# Mutating an antibody Fv against a Bacillota post-transcriptional regulator

The surface covered by the binder in this study spanned helices, strands and loops of a post-transcriptional regulator from Bacillota. It mixed aromatic side chains with lysines, arginines and other polar groups.

Target sequence: MGKDYSMNQSTFDFIIEYEKDIASGKLVTVDELIKLFEKSRYYNAIIKTYAKTPHSSIWYALKRSGNWERVKPGLYQRT

Starting Fv: VH: EVQLEESGGGLVTPGGSLRLSCAASGYTISSYDMSWVRQTPEKRLEWVAFIKHGSDYKSYPDTVKGRFTISRDDAKNTLYLQMSSLQSEDTAMYYCTRDEEEEGDYWGRGTTLTVSS VL: QAVVTQESALTTSPGETVTLTCRSSTGAVAIDDHANWVQEKPDHLFTGLIGATNNRSAGVPVRFSGSLIGGKAALTITGAQTEDEAIYFCALDYLNYIVFGGGTKLTVL

Modelled complex:
């Protein structure tokens, strides 16, 4: 495996997959994204050992994707 | 070891253009989000450009939008800031920064731009 | 857009605990405002201390800690040292743009 699995990598992979089918203008909360991430295949046994919640990692994933805007704290819009 | 070294600053008359460079060593710039930040003579910090790794996404505050362009050259491991229509309020020390994800960002040494007649 | 406000100056003494704050004009600072703290020392030496509210960078002394207190981002120096005399900036990251506070000059006497 030439790739480190980390919370940040796992949430980024999740967001890239999730956003593919999300129309421009769709609103989602960070709480909704966390729930979806925790039900996804990206929330595996290694990720579950992390002490940190995925909140910051989801934020970084949204920022690194570049396909979202923050409407207000906790609420994001697909661009 | 990670190093960011800005260069290309100087004296420019109002309306002029200049390109700043930020040579990165110790890592691959295409793997990190990067920004340009300036410190004015009044010692205020202002973010002026952002570029996302892995995509064409870039962003700027309204104060420089349309005048400044951030870009990078992965082969040269160098970040750029192309500035045009320079005004006196653009006078500042300019820094490139690397986003450290959840930690504090890494800062370069800075290069000085003076816009004066 | 948001205005980020910090104390202009604070004075402390070696061994004292001091807390610097960072307030947003748009309301309480939230975890997803991703507060960052940066230290500026003479000769334009900028060091990122803390990101994402409370994550200390490698090599930063453990006496530096970040938190959210009373709707503000906070940088606490527990047991201040003379070399901590510096200007401290906070920045809030709103995903599409970053806003810096005016900086706090910390004097350690």
């Amino acid at each position: 495996m030439g790739k480190d699995y980390s919370m940040n990598q796992s949430t980024f992979d999740f967001i890239i997959e999730y956003e593919k089918d999300i129309a421009s203008g769709k609103l989602v909360t960070v709480d909704e994204l966390i729930k979806l991430f925790e039900k996804s295949r990206y929330y595996n046994a290694i990720i579950k050992t992390y002490a940190k919640t995925p909140h910051s990692s989801i934020w970084y994933a949204l920022k690194r994707s570049g396909n979202w805007e923050r409407v207000k704290p906790g609420l994001y819009q697909r661009t | 070891e990670v190093q960011l070294e800005e260069s290309g600053g100087g004296l420019v008359t109002p309306g002029g253009s200049l390109r700043l460079s930020c040579a990165a060593s110790g890592y691959t710039i295409s793997s990190y989000d990067m920004s340009w930040v300036r410190q004015t003579p009044e010692k205020r910090l202002e973010w002026v450009a952002f570029i996302k790794h892995g995509s064409d996404y870039k962003s700027y505050p309204d104060t420089v939008k349309g005048r400044f362009t951030i870009s990078r050259d992965d082969a040269k491991n160098t970040l750029y800031l192309q500035m045009s229509s320079l005004q006196s309020e653009d006078t500042a020390m300019y820094y490139c920064t690397r986003d450290e994800e959840e930690e504090g960002d890494y800062w370069g040494r800075g290069t000085t731009l003076t816009v004066s007649s | 857009q948001a205005v980020v406000t910090q104390e202009s100056a604070l004075t402390t003494s070696p061994g004292e605990t001091v807390t610097l704050t960072c307030r947003s004009s748009t309301g309480a600072v939230a975890i997803d405002d991703h507060a960052n703290w940066v230290q500026e020392k003479p000769d334009h030496l900028f060091t990122g201390l803390i990101g994402a509210t409370n994550n200390r960078s490698a090599g930063v002394p453990v006496r530096f800690s970040g938190s959210l207190i009373g709707g503000k981002a906070a940088l606490t120096i527990t047991g201040a040292q003379t070399e901590d005399e510096a200007i401290y900036f906070c920045a809030l990251d709103y995903l599409n743009y970053i806003v810096f506070g005016g900086g706090t000059k910390l004097t350690v006497l």

All structures and outcomes here were computational predictions, and none was tested by experiment. Binder residues carry the prefix H: for the heavy chain or L: for the light chain, with sequential numbering along each, and target residues have no prefix. Each trial mutated the best design so far, called the parent, and was compared with it.

## Trial 1: L:D33S

Modeling suggested that, upon L:D33S in CDR-L1, the binder lost affinity for the target. Serine removed a negative charge, but neither the starting design nor the variant could be placed reliably on the target, so contacts could not explain the loss. L:Asp33 stayed.

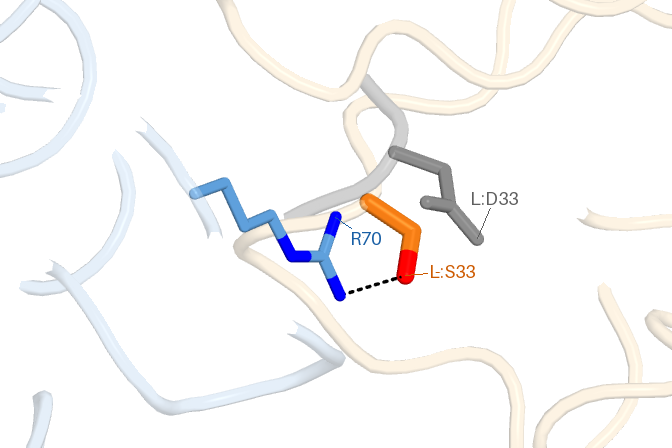
L:D33S near target Arg70, with the old side chain gray, the new one orange and target residues blue. Here and below, any dashes link polar atoms that lie close in one sampled model; some don't hold up in repeat predictions, and the text doesn't count them.

## Trial 2: L:H34Y/L:A52N

The modeled complex suggested that L:H34Y/L:A52N loosened binding relative to the parent. The mutations enlarged side chains in CDR-L1 and CDR-L2, but the pose remained uncertain and their effects could not be separated. Both were dropped.

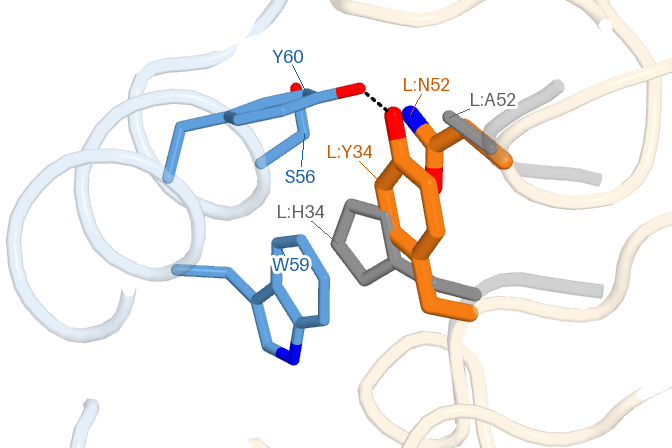
L:H34Y/L:A52N with target Ser56, Trp59 and Tyr60.

## Trial 3: H:D33R

Scoring H:D33R suggested poorer binding. This CDR-H1 mutation replaced a short acid with a long, positive side chain, again without a dependable pose to interpret. The parent was retained.

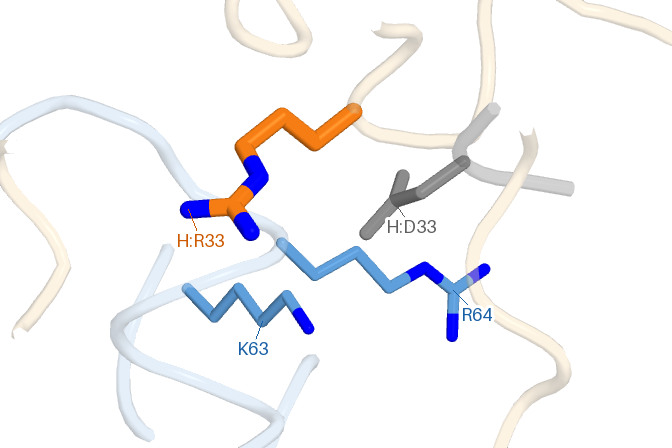
H:D33R with target Lys63 and Arg64.

## Trial 4: H:D33N

The interface after H:D33N was predicted to be less stable, and H:Asp33 stayed. Asparagine roughly preserves the shape of aspartate without its charge. Together with the arginine result, this hinted that the negative charge mattered, although no reliable contacts showed why.

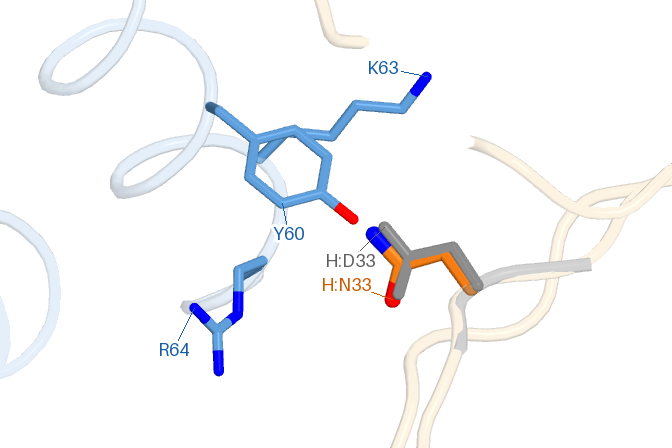
H:D33N with target Tyr60, Lys63 and Arg64.

## Trial 5: L:N96Y

L:N96Y did essentially nothing to predicted binding. An aromatic ring at this CDR-L3 position left the binder's placement unresolved, and the mutation was not kept.

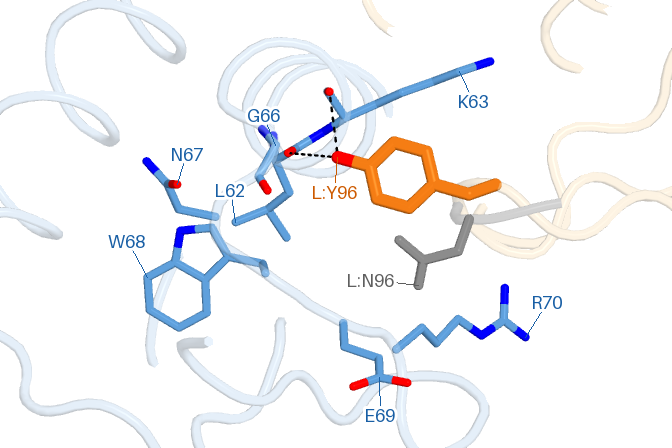
L:N96Y with target residues including Gly66, Trp68 and Glu69.

## Trial 6: L:N96R

Modeling suggested that, upon L:N96R, the binder gained affinity. A credible pose emerged, in which L:Arg96 hydrogen-bonded to the backbone of Gly66 and lay against Glu69. Arginine's reach, hydrogen-bond donors and positive charge probably suited this spot beside a glutamate better than asparagine or tyrosine had. This variant became the parent.

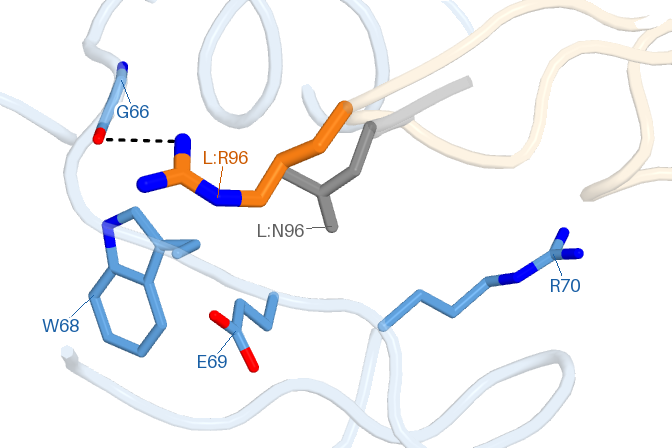
L:N96R with target Gly66, Trp68, Glu69 and Arg70.

## Trial 7: H:D99S

In the modeled complex, H:D99S loosened binding. H:Asp99 in CDR-H3 had only grazed Tyr60, yet with serine the pose became uncertain again. So light a contact did not explain the loss, and the aspartate may have contributed through charge or loop shape. It was retained.

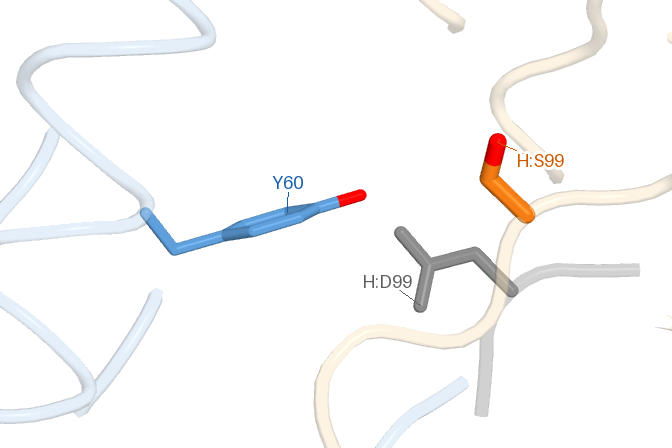
H:D99S with target Tyr60.

## Trial 8: H:H53Y

Scoring H:H53Y suggested far better binding. In CDR-H2, H:His53 had merely brushed Gln9 and Arg64, whereas H:Tyr53 packed against Tyr5 and Arg64 and hydrogen-bonded to Gln9. The longer aromatic side chain seemed to fill space that histidine left open.

Elsewhere, H:Glu102 lost a salt bridge with Lys52 and L:Asp32 stopped packing against Arg70, a reminder that a design can improve while giving up contacts. The new parent carried H:H53Y/L:N96R.

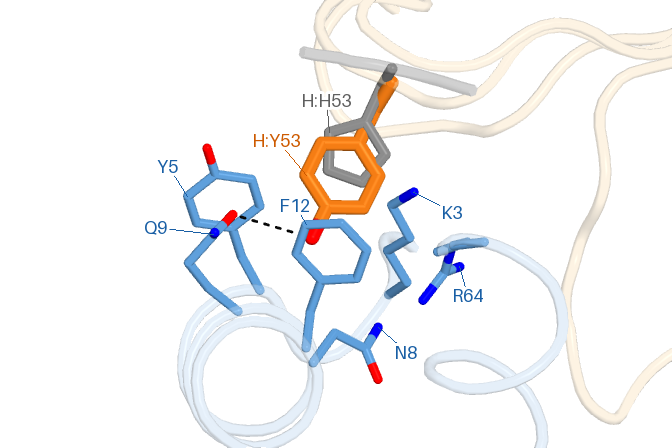
H:H53Y with target residues including Tyr5, Gln9 and Arg64.

## Trial 9: H:Y53H/L:L95I

The interface after H:Y53H/L:L95I was predicted to be far less stable. The restored histidine touched Arg64 but lost Tyr5 and Gln9. In CDR-L3, L:Leu95 had nestled among Trp59, Leu62, Lys63, Trp68, Glu69 and Tyr76, while isoleucine, which branches closer to the backbone, no longer reached Leu62, Trp68 or Glu69. H:Glu102 regained its bridge to Lys52, and H:Tyr57 left Arg64.

Undoing the previous gain could have accounted for the decline by itself, so the cost of isoleucine remained unknown. Neither mutation was kept.

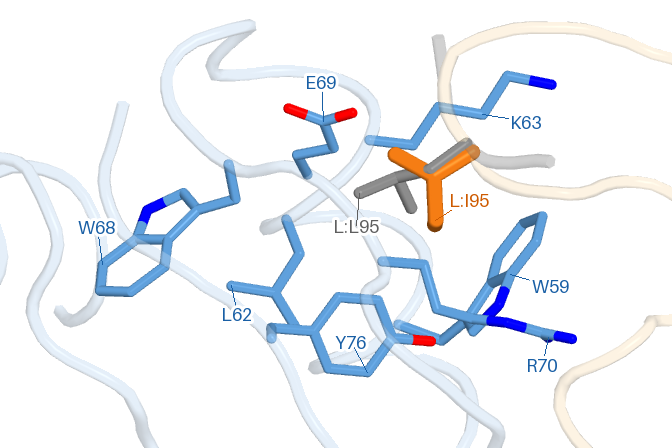
L:L95I with target residues including Trp59, Leu62, Trp68 and Tyr76.

## Trial 10: H:Y32N

H:Y32N made essentially no difference to predicted binding. H:Tyr32 in CDR-H1 had only skimmed Met1, and asparagine made no lasting contact, suggesting that the ring contributed little. The parent was unchanged.

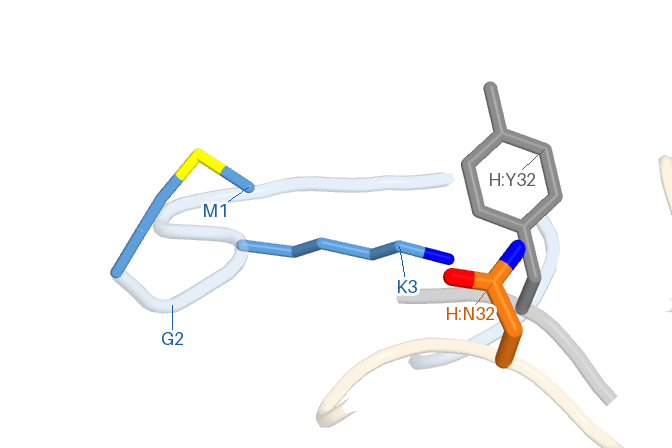
H:Y32N with target Met1, Gly2 and Lys3.

## Trial 11: H:Y53Q

Modeling suggested that H:Y53Q cost the binder affinity. Glutamine kept only a faint contact with Tyr5, losing the packing against Arg64 and the hydrogen bond to Gln9. Meanwhile, L:Arg96 exchanged its bond to the Gly66 backbone for a salt bridge with Glu69. A flexible polar side chain apparently could not stand in for tyrosine, which stayed.

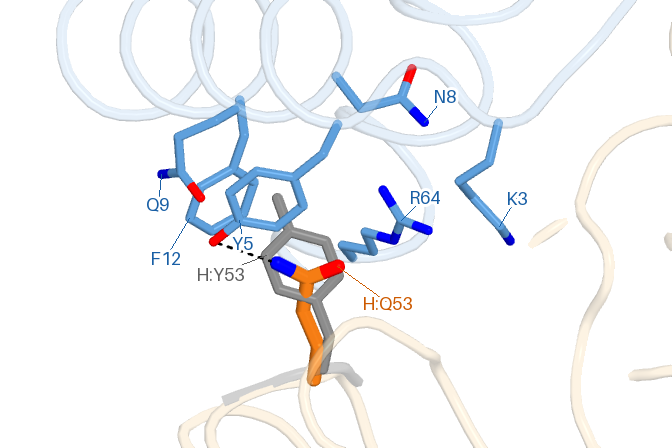
H:Y53Q with target residues including Tyr5, Gln9 and Arg64.

## Trial 12: L:L95Y

The modeled complex suggested that L:L95Y greatly loosened binding. Tyrosine kept most of leucine's neighbors, reached Arg70 and hydrogen-bonded to the backbones of Leu62 and Trp68, so its own contacts did not explain the result.

The heavy chain's contacts, however, shifted. H:Phe50 moved from Lys63 to Arg64, H:Tyr53 lost Arg64, H:Asp99 traded a hydrogen bond to Tyr60 for a salt bridge with Arg64, and H:Glu102 gained a hydrogen bond to Ser57. Accommodating the larger ring may have disturbed the fit of the whole Fv. L:Leu95 was retained.

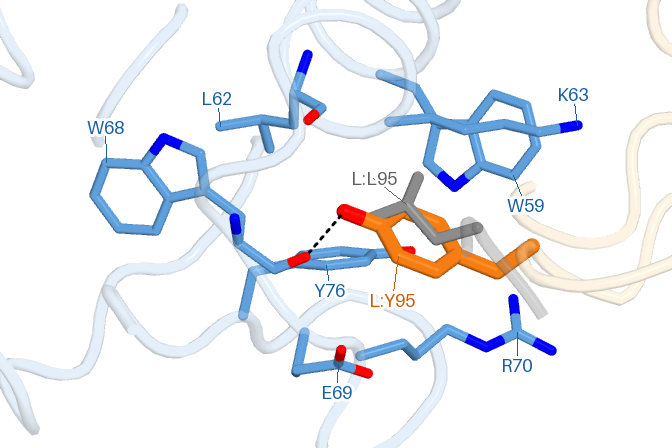
L:L95Y with target residues including Trp59, Leu62, Trp68 and Arg70.

## Trial 13: H:D33G/H:R98H

Scoring H:D33G/H:R98H suggested far poorer binding. Glycine removed the salt bridge from H:Asp33 to Arg64, while neither H:Arg98 nor its replacement in CDR-H3 made steady contact with the target. H:Glu101 also lost its bridge to Arg64, H:Tyr57 left that residue, and H:Lys52 left Phe12. New packing joined H:Tyr53 to Phe12, and L:Tyr94 and L:Leu95 to Arg70.

Lost charge pairing around Arg64 would fit the earlier H:Asp33 results, but an indirect effect of H:R98H could not be excluded. Both mutations were dropped.

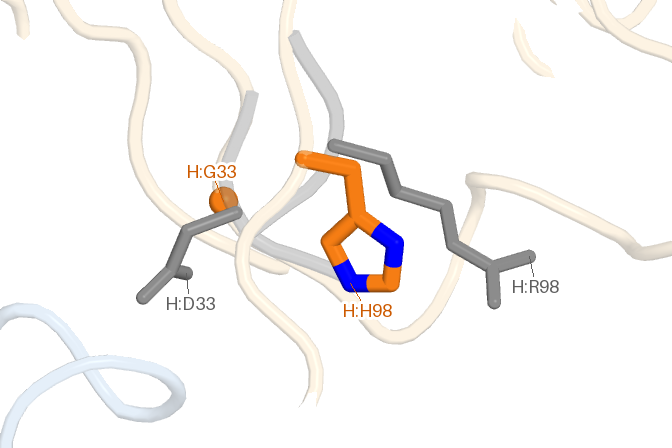
H:D33G/H:R98H, with the old binder laid onto the new pose and no target residue close enough to be drawn.

## Trial 14: L:D32M/L:H34L

The interface after L:D32M/L:H34L was predicted to be much less stable. In the parent's CDR-L1, L:Asp32 had formed a salt bridge with Arg70, rested against Pro73, and hydrogen-bonded to Tyr76 and the Gly74 backbone, with a further backbone hydrogen bond to Trp59. L:His34 had leaned on Trp59 and Tyr60.

The variant had no trustworthy pose. Hydrophobic side chains probably could not sustain this polar network, although neither mutation was tested alone. The parent stood.

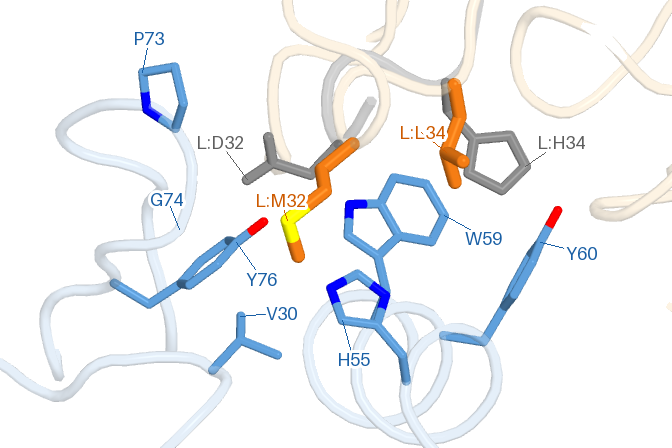
L:D32M/L:H34L laid onto the earlier design's pose, with target residues including Trp59, Tyr60, Pro73 and Tyr76.

## Trial 15: H:Y53G

H:Y53G sharply reduced predicted binding. Without the side chain that had engaged Tyr5, Gln9 and Arg64, the binder could no longer be placed with confidence. Glycine may also have made the loop more flexible. Like histidine and glutamine, it pointed to the value of a large ring here, and H:Tyr53 stayed.

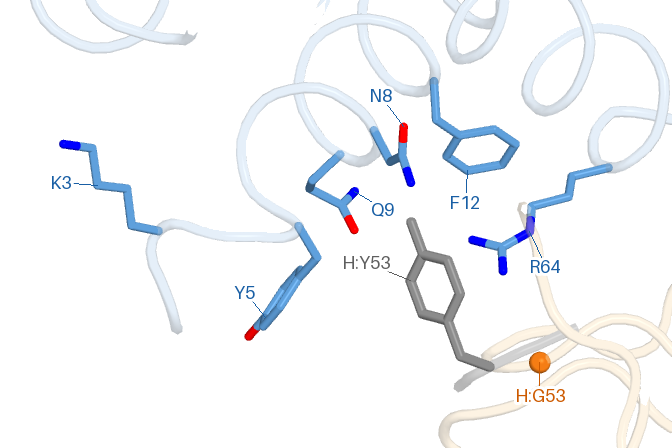
H:Y53G with target residues including Tyr5, Gln9 and Arg64.

## Trial 16: H:K52T/L:H34R

Modeling suggested that, upon H:K52T/L:H34R, the binder gained affinity. L:Arg34 preserved histidine's packing against Trp59 and Tyr60 and added a hydrogen bond to Ser56. In CDR-H2, H:Thr52 kept lysine's contact with Arg64 but gave up Phe12. H:Asp99 gained packing against Tyr60, while H:Tyr57 lost Arg64.

Arginine can lie against aromatic rings while donating hydrogen bonds, and threonine removed a positive charge near Arg64. Either or both might have helped, and the mutations were kept together.

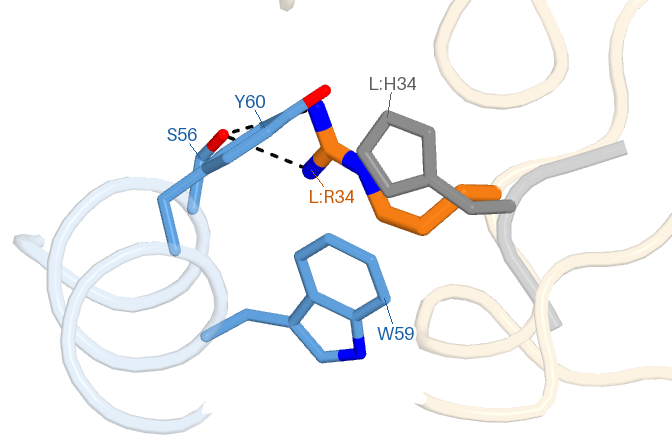
L:H34R with target Ser56, Trp59 and Tyr60.

## The design carrying H:K52T/H:H53Y/L:H34R/L:N96R

The variant from trial 16 was the best overall and was predicted to bind far better than the starting Fv, with a confidently modeled interface.

Final Fv: VH: EVQLEESGGGLVTPGGSLRLSCAASGYTISSYDMSWVRQTPEKRLEWVAFITYGSDYKSYPDTVKGRFTISRDDAKNTLYLQMSSLQSEDTAMYYCTRDEEEEGDYWGRGTTLTVSS VL: QAVVTQESALTTSPGETVTLTCRSSTGAVAIDDRANWVQEKPDHLFTGLIGATNNRSAGVPVRFSGSLIGGKAALTITGAQTEDEAIYFCALDYLRYIVFGGGTKLTVL

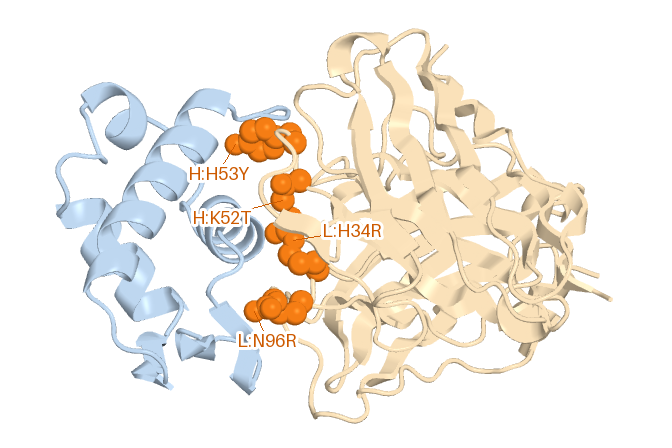
The whole final complex, with the target pale blue, the binder pale orange and side chains that differ from the start as orange spheres.

## What this target wanted from a binder

The predictions favored acids facing the target's basic residues. In the final model, H:Asp33 and H:Glu101 paired with Arg64, L:Asp32 and L:Asp33 with Arg70, L:Asp93 with Lys63, and H:Glu103 with Lys3. Another acid, H:Asp99, hydrogen-bonded to Tyr60.

They also favored packing residues of the appropriate size. L:Leu95 supplied a medium-sized aliphatic side chain among Trp59, Leu62, Trp68 and Tyr76. H:Tyr53 supplied a large ring against Arg64, although its contacts with Tyr5 and Gln9 did not persist in the final model. Long hydrogen-bond donors suited other sites: L:Arg96 lay beside Glu69 and ultimately bonded to the Trp68 backbone, while L:Arg34, tested only alongside H:Thr52, reached Ser56 across Trp59 and Tyr60.

The predictions argued against removing the interface acids, shrinking H:Tyr53, or making L:Asp32 and L:His34 hydrophobic together. They also disfavored a bulky ring in place of L:Leu95, even one that added hydrogen bonds.